# Substitutions in a minibinder against an Actinomycetes HIT domain protein

The binder covered a surface made of a helix near the target's N-terminus, several loops and a little of the adjoining strands. The target was a HIT domain-containing protein from Actinomycetes, and the binder was a helical minibinder of 63 residues.

Target sequence: MDCVFCRLIREGTARWVVRGDVACAFLPLEPLAPGHTLVAPAGHYADVFEAPGDVLAATTALMQRVAGAMREALGASGVNLLNASGPGSQQSVPHLHFHVVPRWVGDGITTWPGGRSGHRVDGDPGARLARQLA

Starting binder sequence: SFLEDLFDELEQLLEETDDKDEILDFMYENGLISEKQYREKKSKPGFTMEEAKDFVEYNKRWM

Predicted complex (target, then binder):
């Protein structure tokens, strides 16, 4: 069974902002803010770990264009770019997508959690990450 | 849109059943959750109808 985003994209029934061959942008069912936009690859990749680098580059380029349009057309003073990938992240649809959320001073919503993670790891996390990426 | 229709049907199903597996099956069959999410939720001891309702609401909000 196709995921719901693949179906929306294939059938052309999304509330389009941009409909591109590699990446696309459309409105979510229940926007957090006026102009809240989802930006996603047109092809099916479950999350940030699965998408090829060139697809991510095209997707982030489109995110930049959409964020710029929020500033110019909607008067947004800021923009949040949010993604959830993998178990524990609260990812909703299993198709890679980014929430691009326009922000205004005093708009009544918040970005960051109030608390900190309770999860612990052994050793120095920064050093471990640096070694893995070397 | 078909997403609105899909969630209307799902919300009706939540009112009609006490069986969380019916909710999960519907969501998987209609592409609302991945196979991995489906297997994890179906196998989880203590996943309840209350948790299923919360999960549906969360998915609707962020879709």

Nothing was tested at the bench; all structures and changes in binding are a model's predictions. A script chose each round's substitutions and applied them to the current lead, the best design up to that point.

## Round 1: N59H

Binder Asn59, in helix 4, only grazed target Ser92. With histidine there, the design was predicted to bind far more tightly and became the current lead. His59 lay against Ser92 and hydrogen-bonded to its backbone, suggesting that the ring supplied both a broader surface and a well-placed polar atom.

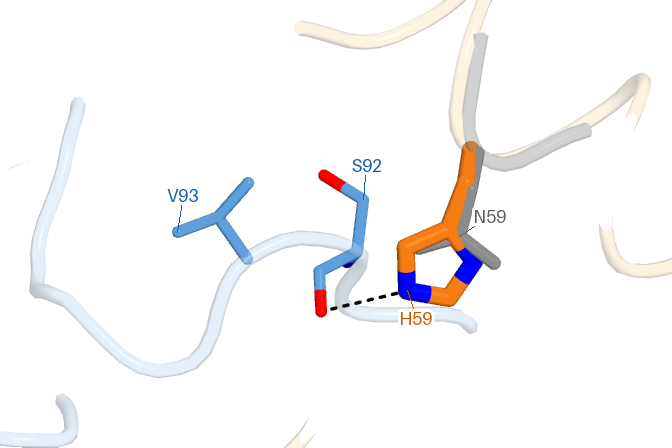
N59H beside target Ser92 and Val93, with the old side chain gray, the new one orange and target residues blue. Dashes in these pictures mark polar contacts in a single prediction; only those that persist from model to model count as bonds in the text.

## Round 2: S34Q

Binder Ser34, a loop residue resting on target Pro94, became glutamine. Predicted binding weakened, and serine stayed. Gln34 still met Pro94 but found no new partner, so its extra length may have been a cost without a return.

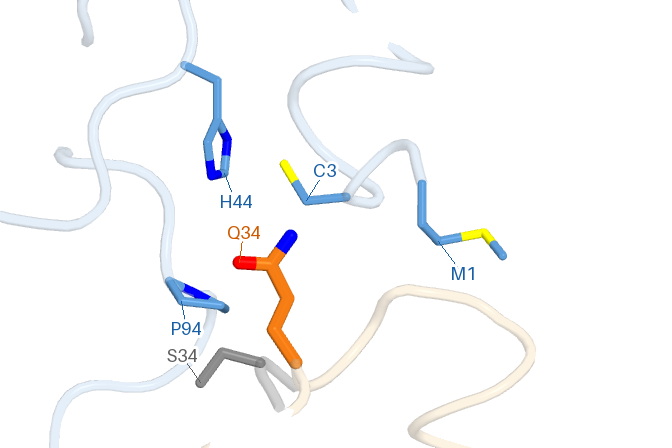
S34Q with target Met1, Cys3, His44 and Pro94.

## Round 3: F2W/K44L/E57K/M63Q

Binder Phe2, in helix 1, lay against target Val4, Arg7 and Leu8. The binder's terminal Met63 touched target Val4, Phe5 and Val93 and paired backbones with Leu29, while binder Lys44 and Glu57 had no lasting contact. The variant was predicted to bind more tightly, and all four substitutions were carried forward.

Trp2 kept the old contacts and added a hydrogen bond to target Thr13. Gln63 settled against target Pro28 and Leu29, bonding to the Leu29 backbone, while its own backbone bonded to target Ser92, His97 and His99. Leu44 and Lys57 stayed off the interface, and binder Trp62 stopped leaning on His99. The new polar contacts were a plausible cause, but this round could not apportion credit.

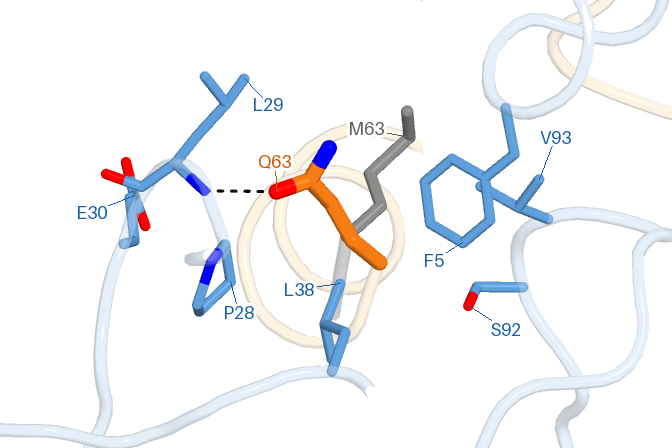
M63Q among target Phe5, Pro28, Leu29, Ser92 and Val93.

## Round 4: H59T

Threonine replaced binder His59, which sat against target Ser92 and Val93. By the model, binding became far less likely, so histidine remained. Thr59 reached only Ser92, and hydrogen bonds from binder Trp62 to target Ser92 and from binder Gln63 to target Leu29 disappeared. The short, branched side chain probably supported the binder's tail poorly.

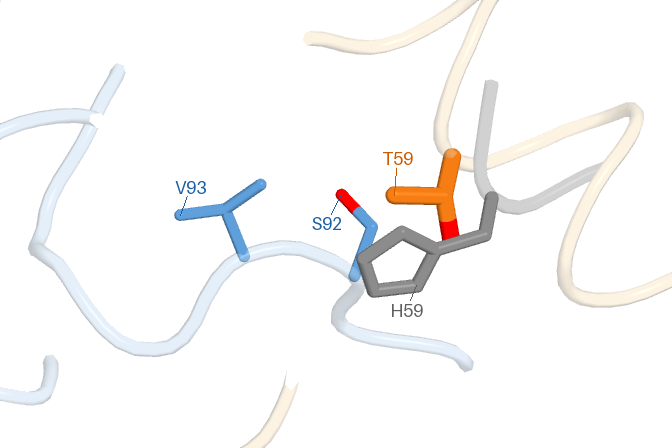
H59T next to target Ser92 and Val93.

## Round 5: L3W

Binder Leu3, in helix 1, contacted target Val4 and Leu29. The tryptophan variant was predicted to bind much more weakly and was dropped. Trp3 touched target Phe5, Leu8 and Leu29 but left Val4, so the large ring may have fitted this hydrophobic patch awkwardly.

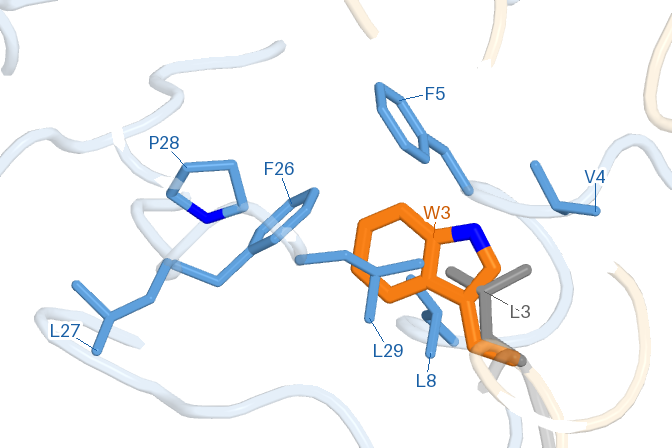
L3W with target Val4, Phe5, Leu8 and Leu29.

## Round 6: L6I/Q37M/E40D/K60R

Binder Leu6 brushed target Val4. In helix 3, binder Gln37 hydrogen-bonded to the target's Ser92 backbone and binder Glu40 skimmed target Pro87; in helix 4, binder Lys60 formed a salt bridge with target Glu30. Together the substitutions made binding far less likely, by the model, and none was kept.

Ile6 grazed target Arg7, Asp40 had no lasting contact, and Arg60 preserved the salt bridge. Met37 merely brushed target Gln91 and Ser92. Its lost hydrogen bond was a reasonable suspect, though not an isolated one.

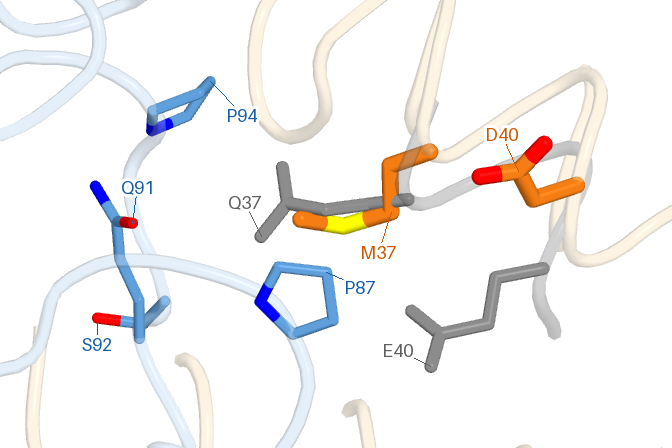
Q37M/E40D near target Pro87, Gln91, Ser92 and Pro94.

## Round 7: A52M

Binder Ala52, in helix 4, had no stable contact with the target. Methionine left predicted binding essentially unchanged and was not adopted. Met52 also stayed off the interface, and new contacts from binder Trp62 to target Leu82 and His99 brought no evident benefit.

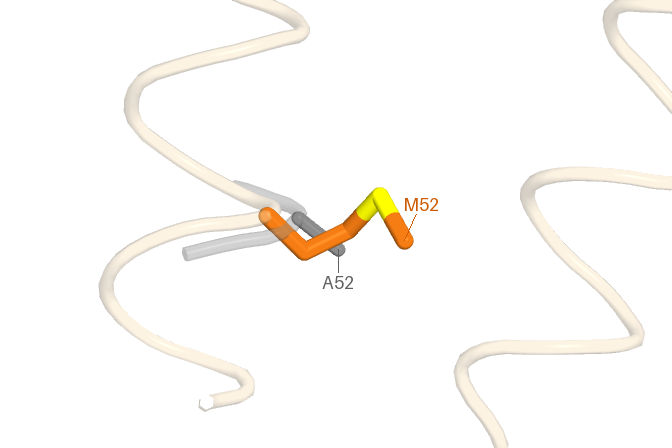
A52M, with no target residue near enough to be drawn.

## Round 8: F7Y

Binder Phe7, in helix 1, rested on target Leu29. The tyrosine version was predicted to bind more tightly and took over as the current lead. Tyr7 kept the same contact; elsewhere, binder Glu40 settled on target Pro87 and the binder's Trp62 backbone lost its bond to target Ser92. These contacts did not clearly explain the gain.

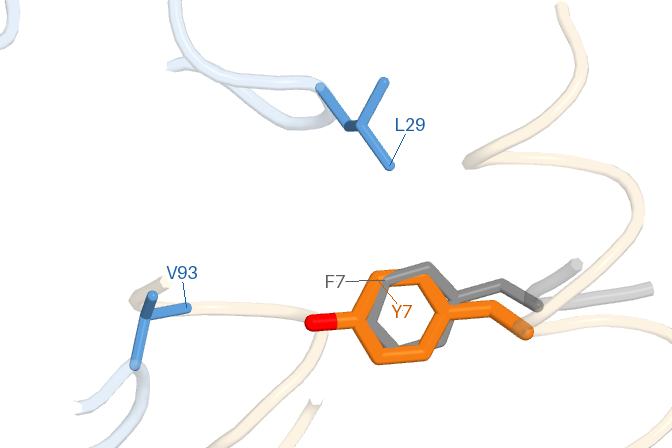
F7Y beside target Leu29 and Val93.

## Round 9: W2F/I23V/L44I/H59N

Binder Trp2 covered the target's N-terminal helix and bonded to its Thr13, while binder His59 engaged target Ser92 and Val93. Binder Ile23 and Leu44 lay outside the interface. Predicted binding fell sharply, and the current lead stood.

Phe2 lost the Thr13 bond, Asn59 lost the Ser92 backbone bond and barely reached that loop, and binder Glu40 left target Pro87. Val23 and Ile44 made no lasting contact. Given round 1, reverting position 59 was the likeliest cause.

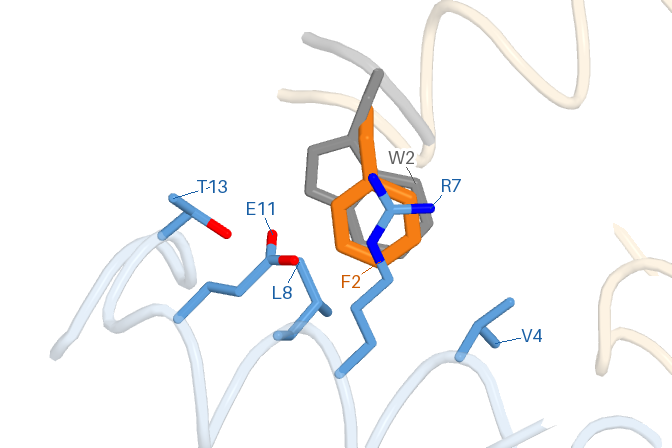
W2F with target Val4, Arg7, Leu8, Glu11 and Thr13.

## Round 10: W62F

Binder Trp62, in helix 4, lay on target Leu32, with its backbone bonded to target His99. Phenylalanine was about as likely to bind, by the model, and tryptophan stayed. Phe62 preserved both interactions, so a smaller aromatic ring seemed sufficient.

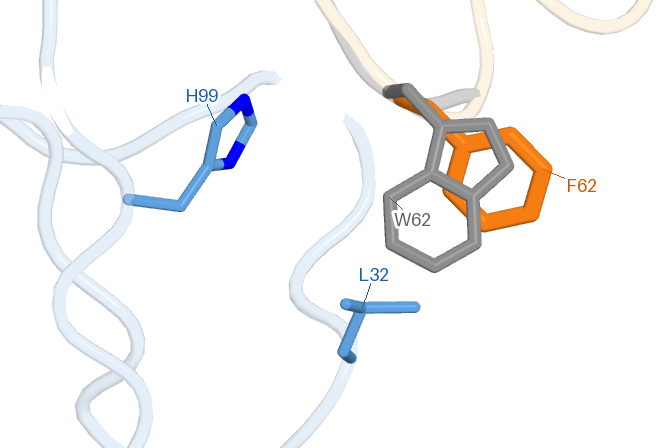
W62F beside target Leu32 and His99.

## Round 11: K60R

Arginine replaced binder Lys60, which lay along target Glu30 and formed a salt bridge with it. The prediction hardly moved, and lysine was retained. Arg60 kept the bridge without the close packing, suggesting that charge mattered more than shape.

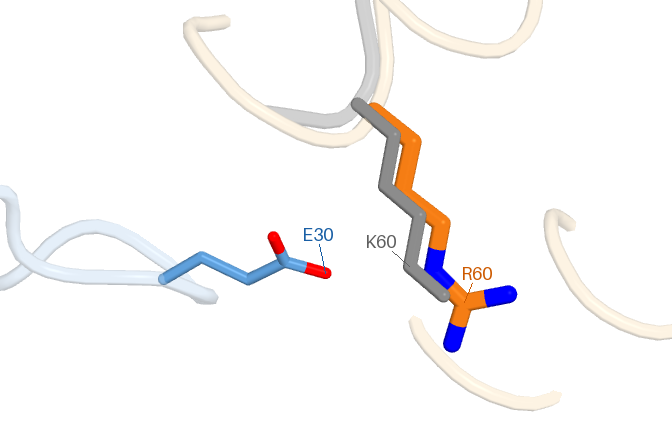
K60R with target Glu30.

## Round 12: W2F/D5E/H59N/R61K

Binder Trp2 and His59 hydrogen-bonded to target Thr13 and Ser92, respectively. Binder Asp5 had no steady partner, and binder Arg61 grazed target Glu30. This combination was predicted to bind far more weakly and was discarded.

Both hydrogen bonds vanished, as did the contact of binder Glu40 with target Pro87, while Glu5 and Lys61 behaved like their predecessors. The resemblance to round 9 pointed to the shared substitutions, particularly H59N.

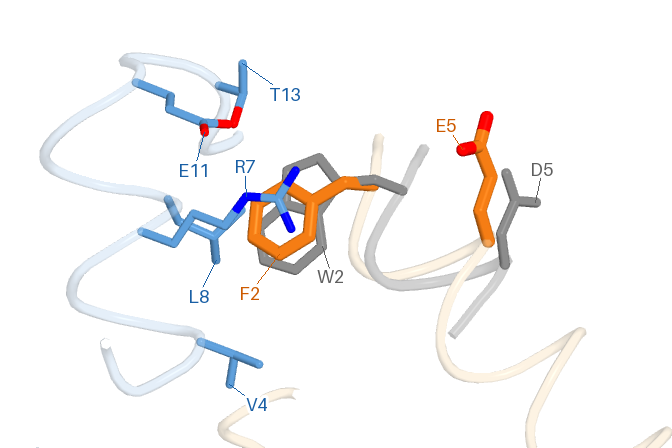
W2F/D5E with target Val4, Arg7, Leu8 and Thr13.

## Round 13: S1G

The binder's first residue, Ser1, made glancing contact with target Leu29. Glycine made no appreciable difference to predicted binding and was not kept. Gly1 lost that contact, which had probably contributed little.

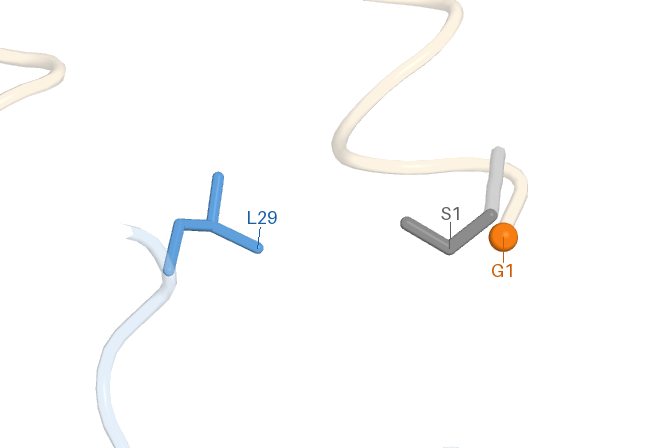
S1G near target Leu29.

## Round 14: Q63M

Binder Gln63 bonded to the target's Leu29 backbone and, through its own backbone, to target Ser92 and His97. Restoring methionine made the design much less likely to bind, by the model, so glutamine stayed.

Met63 touched target Val4, Phe5, Leu29 and Val93 and paired backbones with Leu29, but lacked the Ser92 and His97 bonds. Binder Trp62 rearranged its contacts, binder Glu4 left target Leu29, and binder His59 left target Val93. Hydrophobic contact apparently could not replace the polar network, supporting a role for M63Q in round 3.

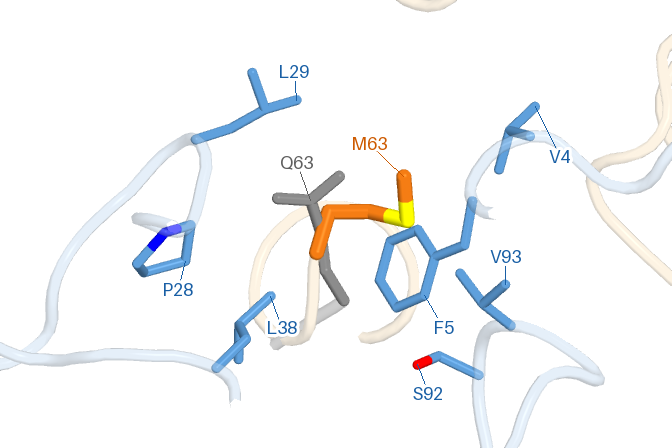
Q63M among target Val4, Phe5, Leu29, Ser92 and Val93.

## Round 15: L32R/Y58N/H59E/R61K

The binder's loop residue Leu32 rested on target Val4. In helix 4, binder Tyr58 met target Gln90, binder His59 held target Ser92 and Val93, and binder Arg61 brushed target Glu30. The variant was predicted to bind far more weakly and was set aside. It could not be placed reliably on the target, so its contacts were unknown. Replacing several packing residues with charged or smaller polar ones probably removed too much support.

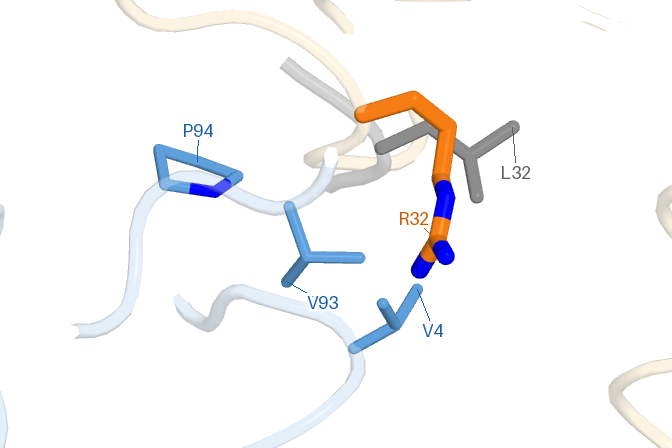
L32R, laid onto the earlier design's pose, with target Val4, Val93 and Pro94.

## Round 16: R61A

Binder Arg61, only lightly touching target Glu30, was cut back to alanine. Predicted binding held level, and the current lead was unchanged. Ala61 still grazed Glu30, so the long, charged side chain appeared dispensable.

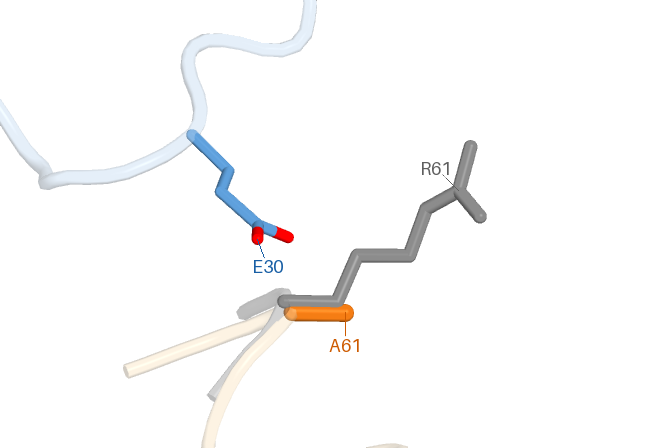
R61A beside target Glu30.

## Round 17: W2F

Binder Trp2, which covered target Val4, Arg7 and Leu8 and bonded to Thr13, was now changed alone. The design was predicted to bind about as tightly, and tryptophan remained. Phe2 kept the packing without the hydrogen bond, implying that the bond mattered little and strengthening the case against H59N in rounds 9 and 12.

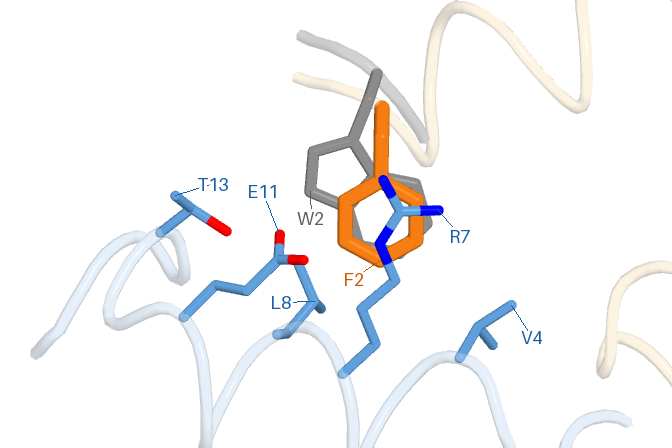
W2F against target Val4, Arg7, Leu8, Glu11 and Thr13.

## Round 18: W62Q

Glutamine replaced binder Trp62, the partner of target Leu32 and His99. By the model, binding became far less likely, and the substitution was rejected. No dependable binding arrangement emerged. Since phenylalanine had been tolerated, the loss of a large nonpolar ring was the probable cause.

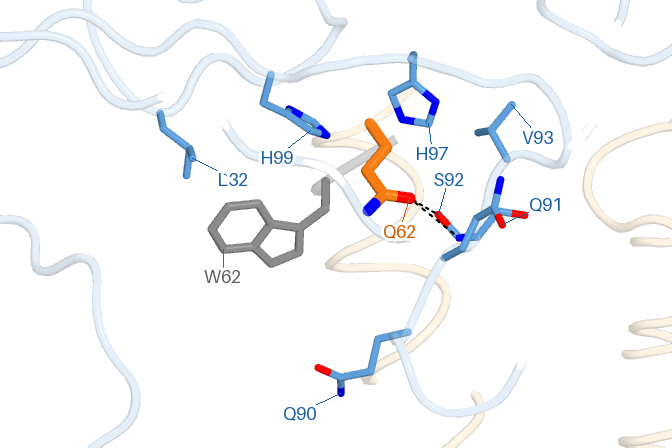
W62Q with target Leu32, Gln90, Ser92, His97 and His99.

## Round 19: S1Y/W2L/L3Y/H59Q

Binder Ser1 skimmed target Leu29, binder Trp2 and Leu3 both covered target Val4 and Leu8, and binder His59 engaged target Ser92 and Val93. Much weaker binding was predicted for the variant, leaving the current lead in place. Its position on the target was too uncertain to assign contacts. Earlier rounds made a bulky ring at position 3 and the loss of His59 plausible causes, but neither was isolated here.

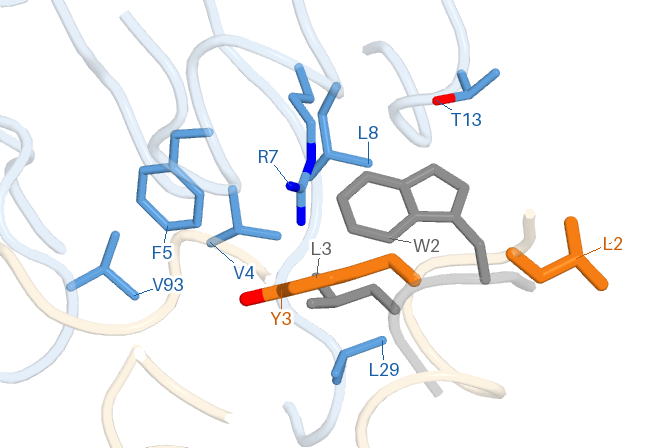
W2L/L3Y with target Val4, Phe5, Arg7, Leu8 and Leu29.

## The resulting design

The best design was the one from round 8, carrying F2W/F7Y/K44L/E57K/N59H/M63Q. It was predicted to bind far more tightly than the start, with a confidently modelled interface.

Final binder sequence: SWLEDLYDELEQLLEETDDKDEILDFMYENGLISEKQYREKKSLPGFTMEEAKDFVKYHKRWQ

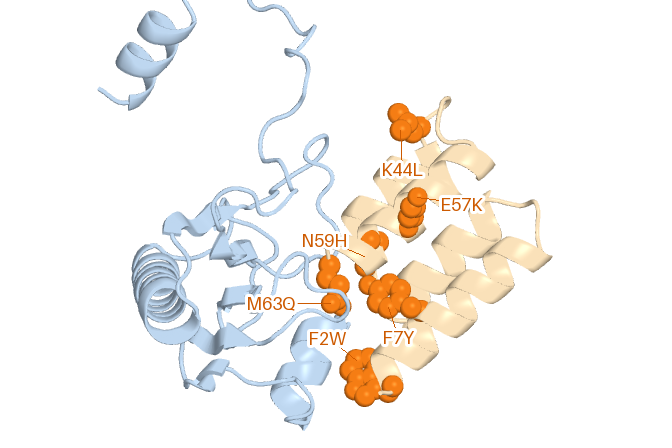
The whole final complex, with the target pale blue, the binder pale orange and side chains that differ from the start as orange spheres.

## What this target wants from a binder

The predictions favored specific polar contacts near the binder's C-terminus: histidine at 59 against target Ser92 and Val93, and glutamine at 63 bonding to the target's Leu29 backbone. Nearby, they favored an aromatic ring at 62 on target Leu32 and accepted either lysine or arginine at 60 opposite target Glu30.

In binder helix 1, they favored tryptophan or phenylalanine at 2, leucine at 3 and tyrosine at 7, together covering target Val4, Leu8 and Leu29. Serine suited position 34 beside target Pro94. Binder Leu32, Gln37 and Tyr58 also lined the interface, although they were only changed in groups. Single substitutions at 1, 52 and 61 made little difference.

The choices to avoid, by the model, were asparagine or threonine at 59, methionine at 63, glutamine at 62 or 34, and tryptophan at 3.